The target is a nucleotidyltransferase domain-containing protein from Acinetobacter.

Target sequence: MLEFNNLYKEFKILKIDCHIYLFGSYLYNKNWADLDVLIIYKDYEDISMIKKVFSQNLLNTPLDLNFMTEEEEIFYNFINQTNAQQIFPKDIY

Starting minibinder: MSREEPRLSPEELIRAARLLSERIDVDVKLTKIKNGYMAMISRSERDRMAIEIRPVSGDRFLFTVLALRDPERAERYFREYVRIVEEVLAER

Co-folded model of the target and the binder:
């Protein structure tokens, strides 16, 4: 079972404006192989830092990071088509 | 652009995706979606297209190219993927 709390803290400190979703086998299978991640980014320049945050906080996890703008996600209808589940932001009161 | 083909197994679709990735030196990921599959093809975070693969009547798949940017390149990749799909089917 993966824990994402440190990753959330880093995104908040760095003030990176993105929305992050999980999809694929991690959501359905205890014996998942890769972590399939969708990152909806606003600034292209944030991509390298987002990659760094993931790699530093999920060291032994094979990562499949998928970057899309909001426009691309709408075009593909990706969140709906994959039943992706949001993991960031998580500021719920 | 779209093309109908006989239905392929998930393993056959994955094999076709791997062959495309090798032939044109791109990343190809096949993802299951609610009604079929989506093959995401990318050269970078800004150079992405998709091929939606949906079941249709007659035990067939409908392959449809989806590209927000660079539709001419997307159509070239689509034609190559369909050619590979036909090669895989011919091996049966």
């Amino acid at each position: 079972m993966l824990e994402f709390n440190n990753l959330y803290k880093e995104f908040k400190i760095l003030k990176i404006d993105c929305h992050i979703y999980l999809f694929g086998s991690y959501l359905y299978n205890k014996n998942w192989a890769d972590l399939d991640v969708l990152i909806i980014y606003k600034d292209y320049e944030d991509i390298s830092m987002i990659k760094k945050v993931f790699s530093q906080n999920l060291l032994n996890t094979p990562l499949d990071l998928n970057f899309m703008t909001e426009e691309e996600e709408i075009f593909y209808n990706f969140i709906n088509q994959t039943n992706a589940q949001q993991i960031f932001p998580k500021d719920i009161y | 652009m779209s093309r109908e083909e006989p239905r392929l197994s998930p393993e056959e679709l994955i094999r076709a995706a791997r062959l495309l990735s090798e032939r044109i030196d791109v990343d190809v990921k096949l993802t299951k979606i609610k009604n079929g599959y989506m093959a995401m093809i990318s050269r970078s975070e800004r150079d992405r297209m998709a091929i939606e693969i949906r079941p249709v009547s007659g035990d067939r798949f409908l392959f449809t190219v989806l590209a927000l940017r660079d539709p001419e390149r997307a159509e070239r990749y689509f034609r190559e993927y369909v050619r590979i799909v036909e090669e895989v089917l011919a091996e049966r």

Every structure and outcome here is a computed prediction, with no affinity measurement behind it.

## Lys29Gly

What does Lys29Gly do, given that the binder's Lys29 forms salt bridges with target Asp36 and Asp64? The substitution is predicted to be tolerated. Glycine makes no lasting contact, so these charge pairs seem dispensable here. The starting design remains the incumbent, the best so far.

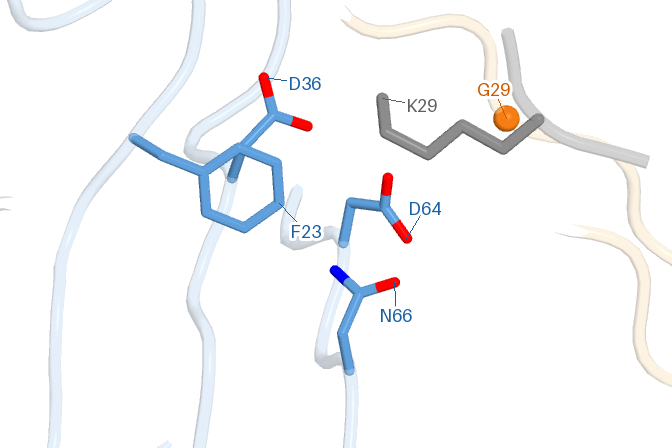
Lys29Gly near target Asp36 and Asp64, with the old side chain gray, the new residue orange and the target's residues blue. The close-ups each come from a single predicted structure, whose polar contacts are dashed; a bond that most other predictions lack is treated as absent in the text.

## Positions 34, 46, 48 and 67

How do Lys34Thr, Arg46Tyr, Arg48Val and Ala67Val fare together? Binder Lys34 hydrogen-bonds to target Asn80 and Gln81, Arg46 rests against Tyr44, and Ala67 grazes Phe75. Binder Arg48 pairs with target Glu72 and bonds to Phe67 and Tyr76.

The mutant is predicted to be severely damaging, and no reliable bound structure emerges. Losing the long, polar Lys34 and Arg48 together could be responsible, but no substitution is isolated.

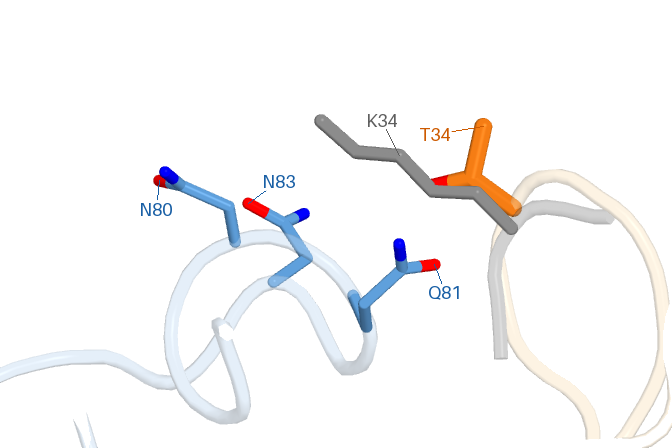
Lys34Thr beside target Asn80, Gln81 and Asn83.

## Positions 33, 48, 50 and 66

What follows from Ile33Phe, Arg48Tyr, Ala50Asp and Leu66Ile? Binder Ile33 touches target Gln81, while Arg48, Ala50 and Leu66 all meet target Tyr76, with Leu66 also reaching Phe75.

Predicted binding diminishes sharply, and the binder cannot be placed with confidence. An aspartate against an aromatic ring may be costly, as may losing the arginine's polar bonds, though the blame cannot be divided.

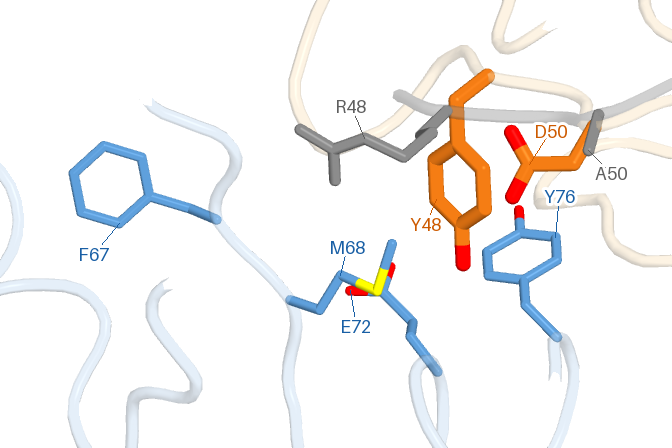
Arg48Tyr and Ala50Asp laid onto the earlier pose, with target Phe67, Met68, Glu72 and Tyr76.

## Positions 34, 46, 50 and 69

What about Lys34Met, Arg46Gln, Ala50Val and Arg69Glu? The original binder residues contact target Asn80, Tyr44, Tyr76 and Glu72, respectively.

This combination is predicted to be damaging. Met34 keeps the backbone bond to target Gln81 but lets go of Asn80, Gln46 hydrogen-bonds to Tyr44, and Val50 stays against Tyr76. Neither Glu69 nor Arg48 pairs with target Glu72. The lost polar contacts, and an acid near an acidic patch, are plausible causes.

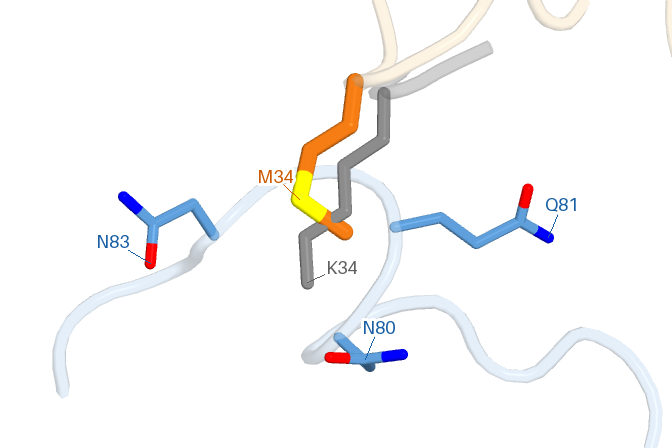
Lys34Met with target Asn80, Gln81 and Asn83.

## Ala50Val

How does Ala50Val behave alone, where the binder's alanine faces target Tyr76? It is predicted to be tolerated. Valine keeps that contact, although binder Met40 loses Tyr76 and Arg48 loses its salt bridge to Glu72. The previous mutant's setback therefore probably involves its other substitutions.

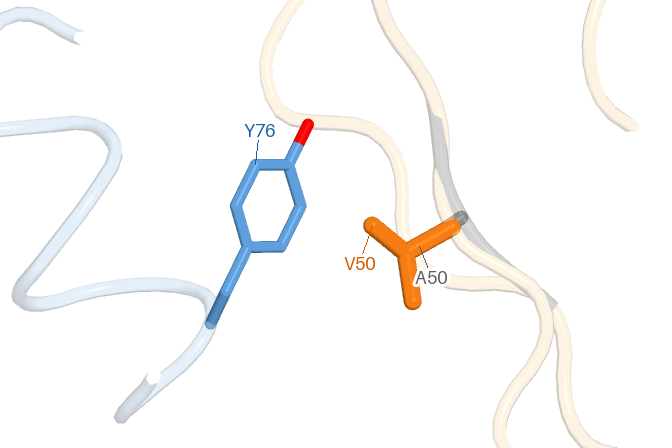
Ala50Val against target Tyr76.

## Glu45Arg

Does the charge reversal Glu45Arg matter? Binder Glu45 pairs with target Lys51 and lies against Ile47 and Phe67. Predicted binding is essentially unchanged. Arginine still touches Ile47 and sits near the like-charged Lys51, suggesting that the original salt bridge contributes little.

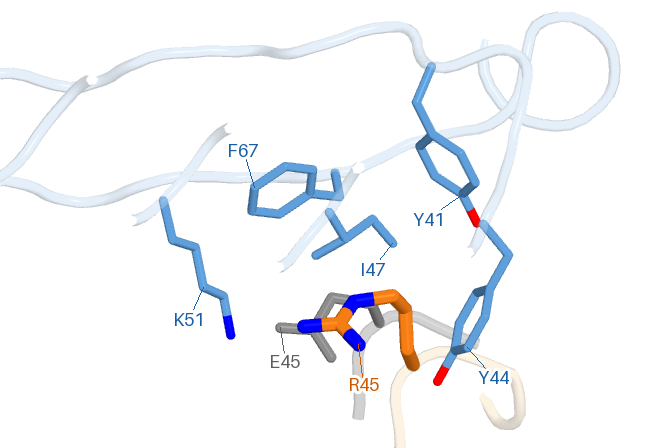
Glu45Arg among target Tyr41, Tyr44, Ile47, Lys51 and Phe67.

## Met49Phe

What is the effect of Met49Phe, at a binder position that only brushes target Tyr76? The model predicts that it is tolerated. Phenylalanine is just as marginal a contact, so its ring apparently finds nothing more to bury against the target.

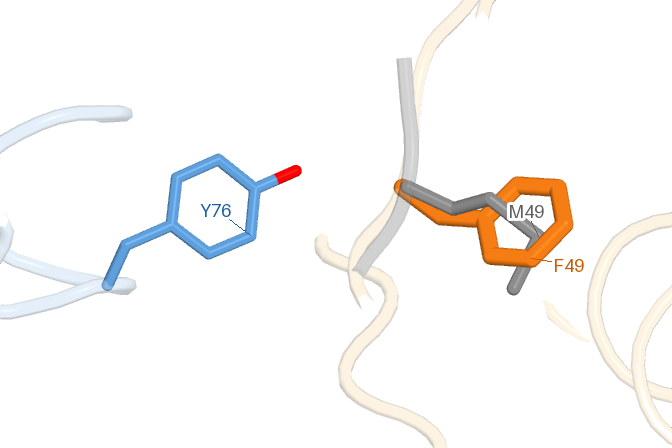
Met49Phe near target Tyr76.

## Leu68Phe

How does Leu68Phe fare, where the binder's leucine lies against target Glu71, Glu72 and Phe75? This substitution is predicted to be tolerated. Phe68 keeps those partners and adds target Tyr76, but binder Leu66 loses Phe75. The gain and loss may cancel, and the starting design is still the incumbent.

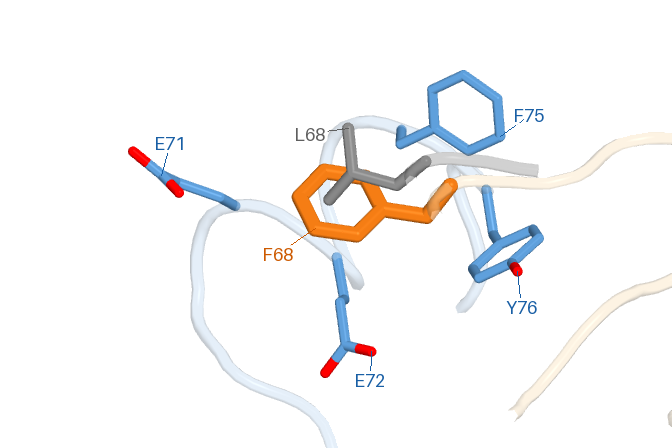
Leu68Phe with target Glu71, Glu72, Phe75 and Tyr76.

## Ile33Leu and Ala67Leu

What happens with Ile33Leu and Ala67Leu? Binder Ile33 leans on target Gln81, and Ala67 skims Phe75. The pair is predicted to diminish binding. Both leucines keep the old contacts, while binder Arg48 loses its backbone bond to target Tyr76 and small gains appear elsewhere. These changes do not clearly explain the result.

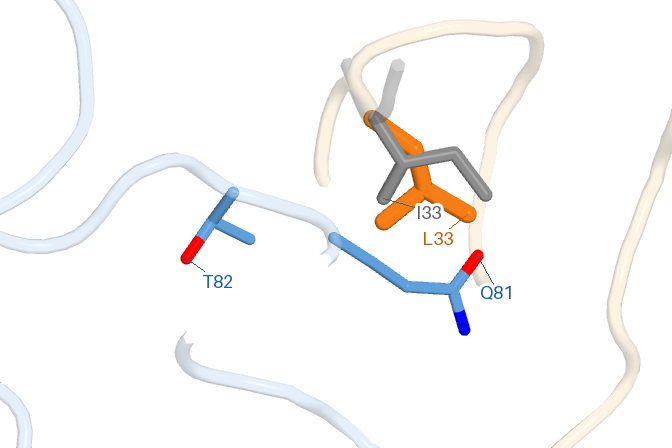
Ile33Leu beside target Gln81 and Thr82.

## Positions 34, 40, 45 and 67

How does the binder respond to Lys34Glu, Met40Ala, Glu45Lys and Ala67Ile? The old residues meet target Asn80, Tyr76, Lys51 and, faintly, Phe75, in that order.

The prediction is heavily damaging, with no trustworthy docked arrangement. Since arginine is tolerated at 45, suspicion falls more on the other substitutions. Every mutant so far that replaces Lys34 or enlarges Ala67 fares poorly, but none tests either alone.

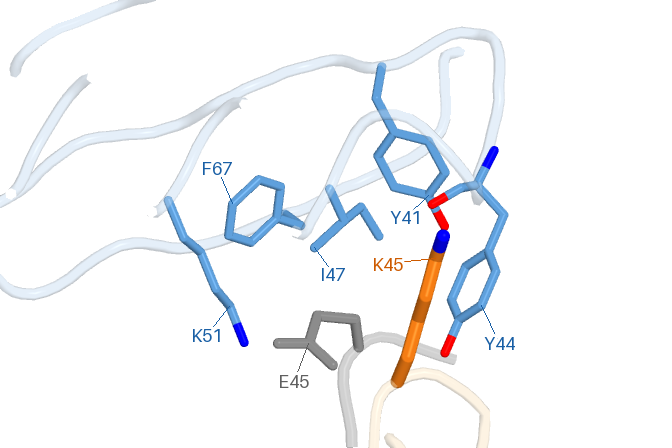
Glu45Lys laid onto the earlier pose, with target Tyr41, Tyr44, Ile47, Lys51 and Phe67.

## Ser42Lys

What does Ser42Lys do at a binder strand position with no stable target contact? It is predicted to be advantageous, and the mutant becomes the incumbent. Lysine only just reaches target Leu65, which hardly explains the gain. A longer-range attraction to the nearby target Asp64 is one possibility.

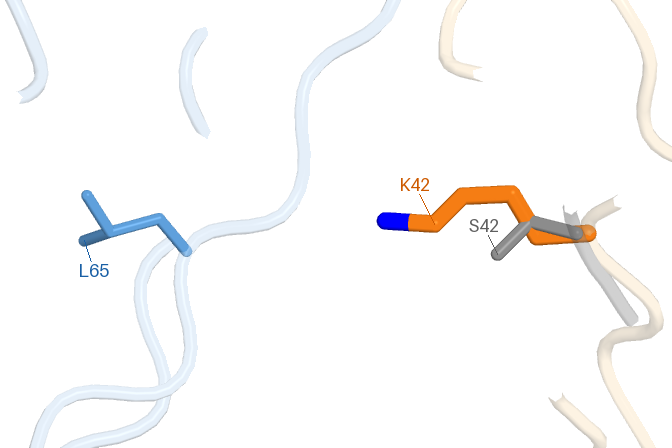
Ser42Lys near target Leu65.

## Lys42Asn and Arg46Met

How do Lys42Asn and Arg46Met compare with the new incumbent, whose Lys42 grazes target Leu65 and whose Arg46 rests on Tyr44? Together they are predicted to diminish binding, so Lys42 stays. Met46 holds on to Tyr44, but Asn42 has no lasting partner. Removing positive charge opposite a rather acidic surface may be the cost.

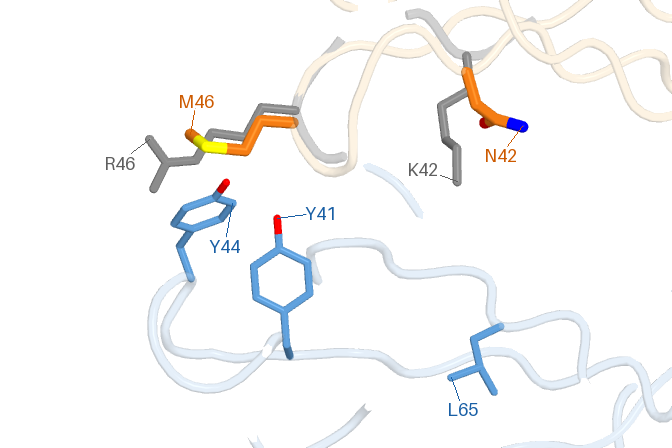
Arg46Met and Lys42Asn with target Tyr41, Tyr44 and Leu65.

## Thr31Ile and Lys42Gly

What comes of Thr31Ile with Lys42Gly? Binder Thr31 touches target Phe23, and Lys42 has only its faint contact with Leu65.

The mutant is predicted to boost binding, and both substitutions enter the incumbent. Ile31 spans target Phe23 and Phe78, while Gly42 has no steady contact and binder Glu45 leaves Lys51. A hydrophobic side chain suits those aromatic rings, making isoleucine the likelier contributor, though it is not tested alone.

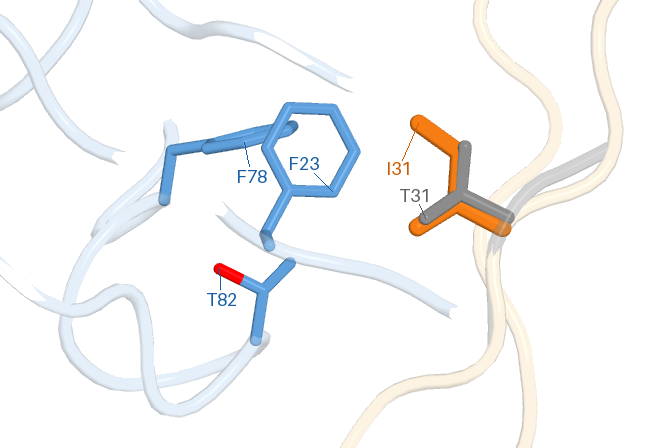
Thr31Ile with target Phe23, Phe78 and Thr82.

## Positions 3, 42, 47 and 62

Do Arg3Glu, Gly42Lys, Asp47Pro and Leu62Arg make a difference, when none of these binder residues has a steady target contact?

They are predicted to be advantageous, and all pass into the incumbent. The binder shifts on the target. The restored Lys42 now forms a salt bridge with target Asp64 and a hydrogen bond with Asn66. Pro47 settles against target Met68 and Tyr76, and binder Met38 and Met40 gain Phe78. Glu3 and Arg62 stay out of contact. Replacing an acid with a compact nonpolar ring may permit the new fit, but the credit cannot be assigned from this mutant.

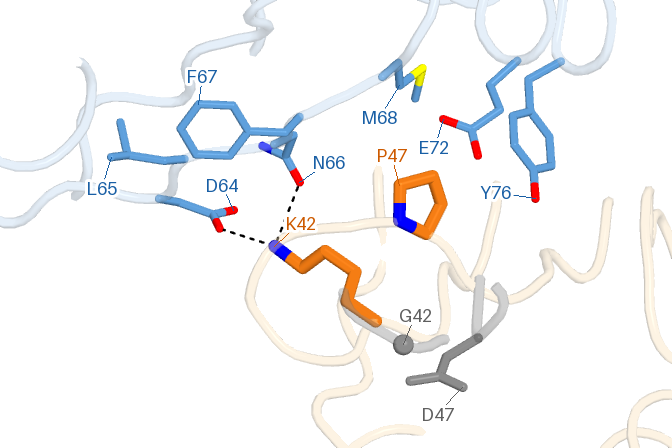
Asp47Pro and Gly42Lys, with the old binder laid onto the new pose, facing target Asp64 through Met68, Glu72 and Tyr76.

## Glu45Gln and Leu66Ala

What do Glu45Gln and Leu66Ala do in this pose? Binder Glu45 pairs with target Lys51 and bonds backbone to backbone with Phe67, while Leu66 covers Phe75 and Tyr76.

The pair is predicted to be tolerated. Gln45 hydrogen-bonds to Lys51 and keeps the backbone link, and Ala66 retains only Phe75. Neither the charge nor the leucine's bulk appears essential.

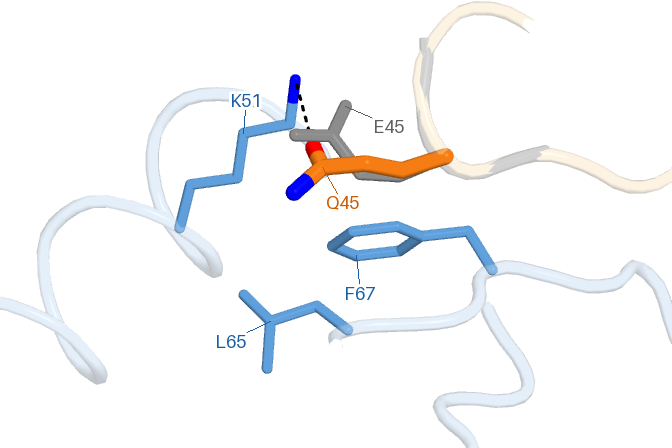
Glu45Gln with target Lys51, Leu65 and Phe67.

## Ile33Thr and Glu45His

How do Ile33Thr and Glu45His fare, given that binder Ile33 touches target Gln81 and Glu45 engages Lys51, Leu65 and Phe67? Predicted binding holds level. Thr33 still meets Gln81, although binder Arg54 loses its hydrogen bond there. His45 lies against Lys51 and preserves the backbone bond to Phe67, which may explain why different side chains serve here.

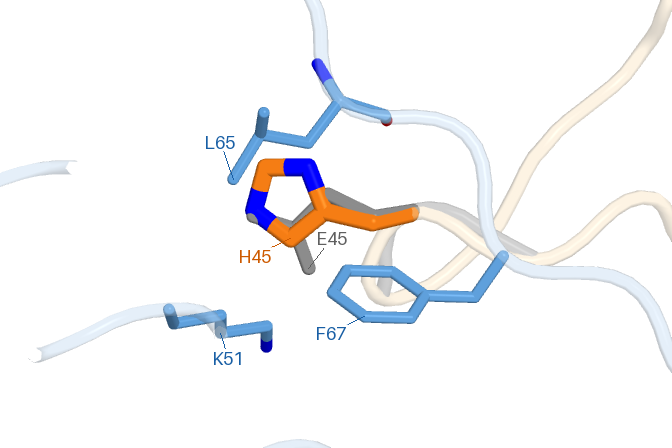
Glu45His with target Lys51, Leu65 and Phe67.

## Lys32Ala

Does Lys32Ala matter, when binder Lys32 makes only glancing contact with target Thr82? It is predicted to be tolerated. Alanine lightly touches target Gln81 and Thr82, and the lysine's length and charge seem to add little at this edge.

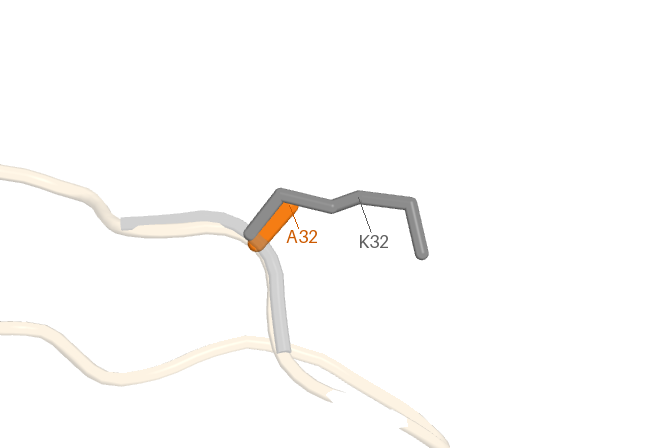
Lys32Ala, with no target residue close enough to be drawn.

## Positions 29, 31, 40 and 54

What results from Lys29Ser, Ile31Met, Met40Leu and Arg54Glu? Binder Lys29 pairs with target Asp36 and Asp64, Ile31 meets Phe23 and Phe78, Met40 meets Met68 and Phe78, and Arg54 bonds to Gln81.

The whole set is predicted to be tolerated, leaving the incumbent in place. Ser29 hydrogen-bonds to Asp64, Met31 keeps both rings, Leu40 keeps Phe78, and Glu54 loses contact. Preserved hydrophobic cover probably counts for more than the surrendered polar bonds.

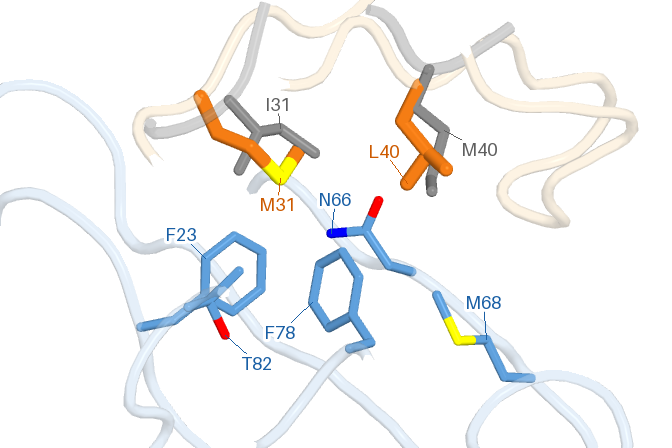
Ile31Met and Met40Leu with target Phe23, Asn66, Met68, Phe78 and Thr82.

## Pro47Leu

What does Pro47Leu do, where the binder's proline nestles against target Met68 and Tyr76? It is predicted to be severely damaging. Leucine makes no stable contact, binder Lys42 loses target Asp64 and Asn66, and Arg48 resumes its original bonds to Phe67, Glu72 and Tyr76. This suggests a slide back toward the earlier pose. Proline's shape and constrained backbone, more than hydrophobicity alone, probably support the newer one.

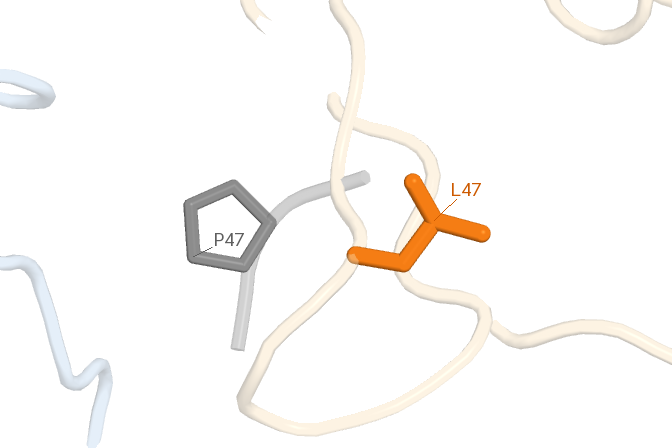
Pro47Leu, with the old binder laid onto the new pose and no target residue close enough to be drawn.

## The overall design

The best design carries Arg3Glu, Thr31Ile, Ser42Lys, Asp47Pro and Leu62Arg. It is predicted to bind far better than the start, with a confidently modelled interface.

Final sequence: MSEEEPRLSPEELIRAARLLSERIDVDVKLIKIKNGYMAMIKRSERPRMAIEIRPVSGDRFRFTVLALRDPERAERYFREYVRIVEEVLAER

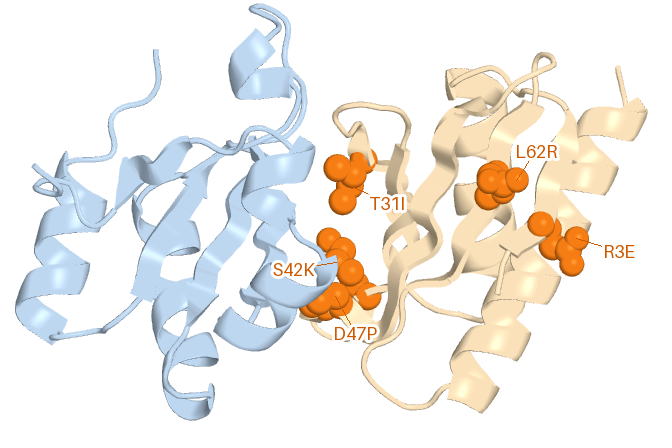
The final complex, with the target pale blue, the binder pale orange and side chains that differ from the start as orange spheres.

## What this target wants

The predictions favor nonpolar cover for the target's aromatic residues. Proline at binder position 47, against target Met68 and Tyr76, is the clearest requirement. Isoleucine or methionine at 31 suits target Phe23 and Phe78, supported by hydrophobic residues at 38 and 40. Alanine or valine at 50 and leucine or phenylalanine at 68 fit the target helix bearing Phe75 and Tyr76, at least in the starting pose.

Among polar contacts, the predictions favor Lys42 facing target Asp64 and Asn66 and, less certainly, Lys34 at target Asn80. Binder positions 29, 32, 45 and 49 are permissive, so a modelled salt bridge is not necessarily an important one.

The change most clearly disfavored is replacing Pro47 with leucine. Enlarging Ala67, replacing Arg46, removing Arg48 in the starting pose, and placing acids at 34, 50 or 69 also warrant caution, although those predicted penalties come only from combined substitutions.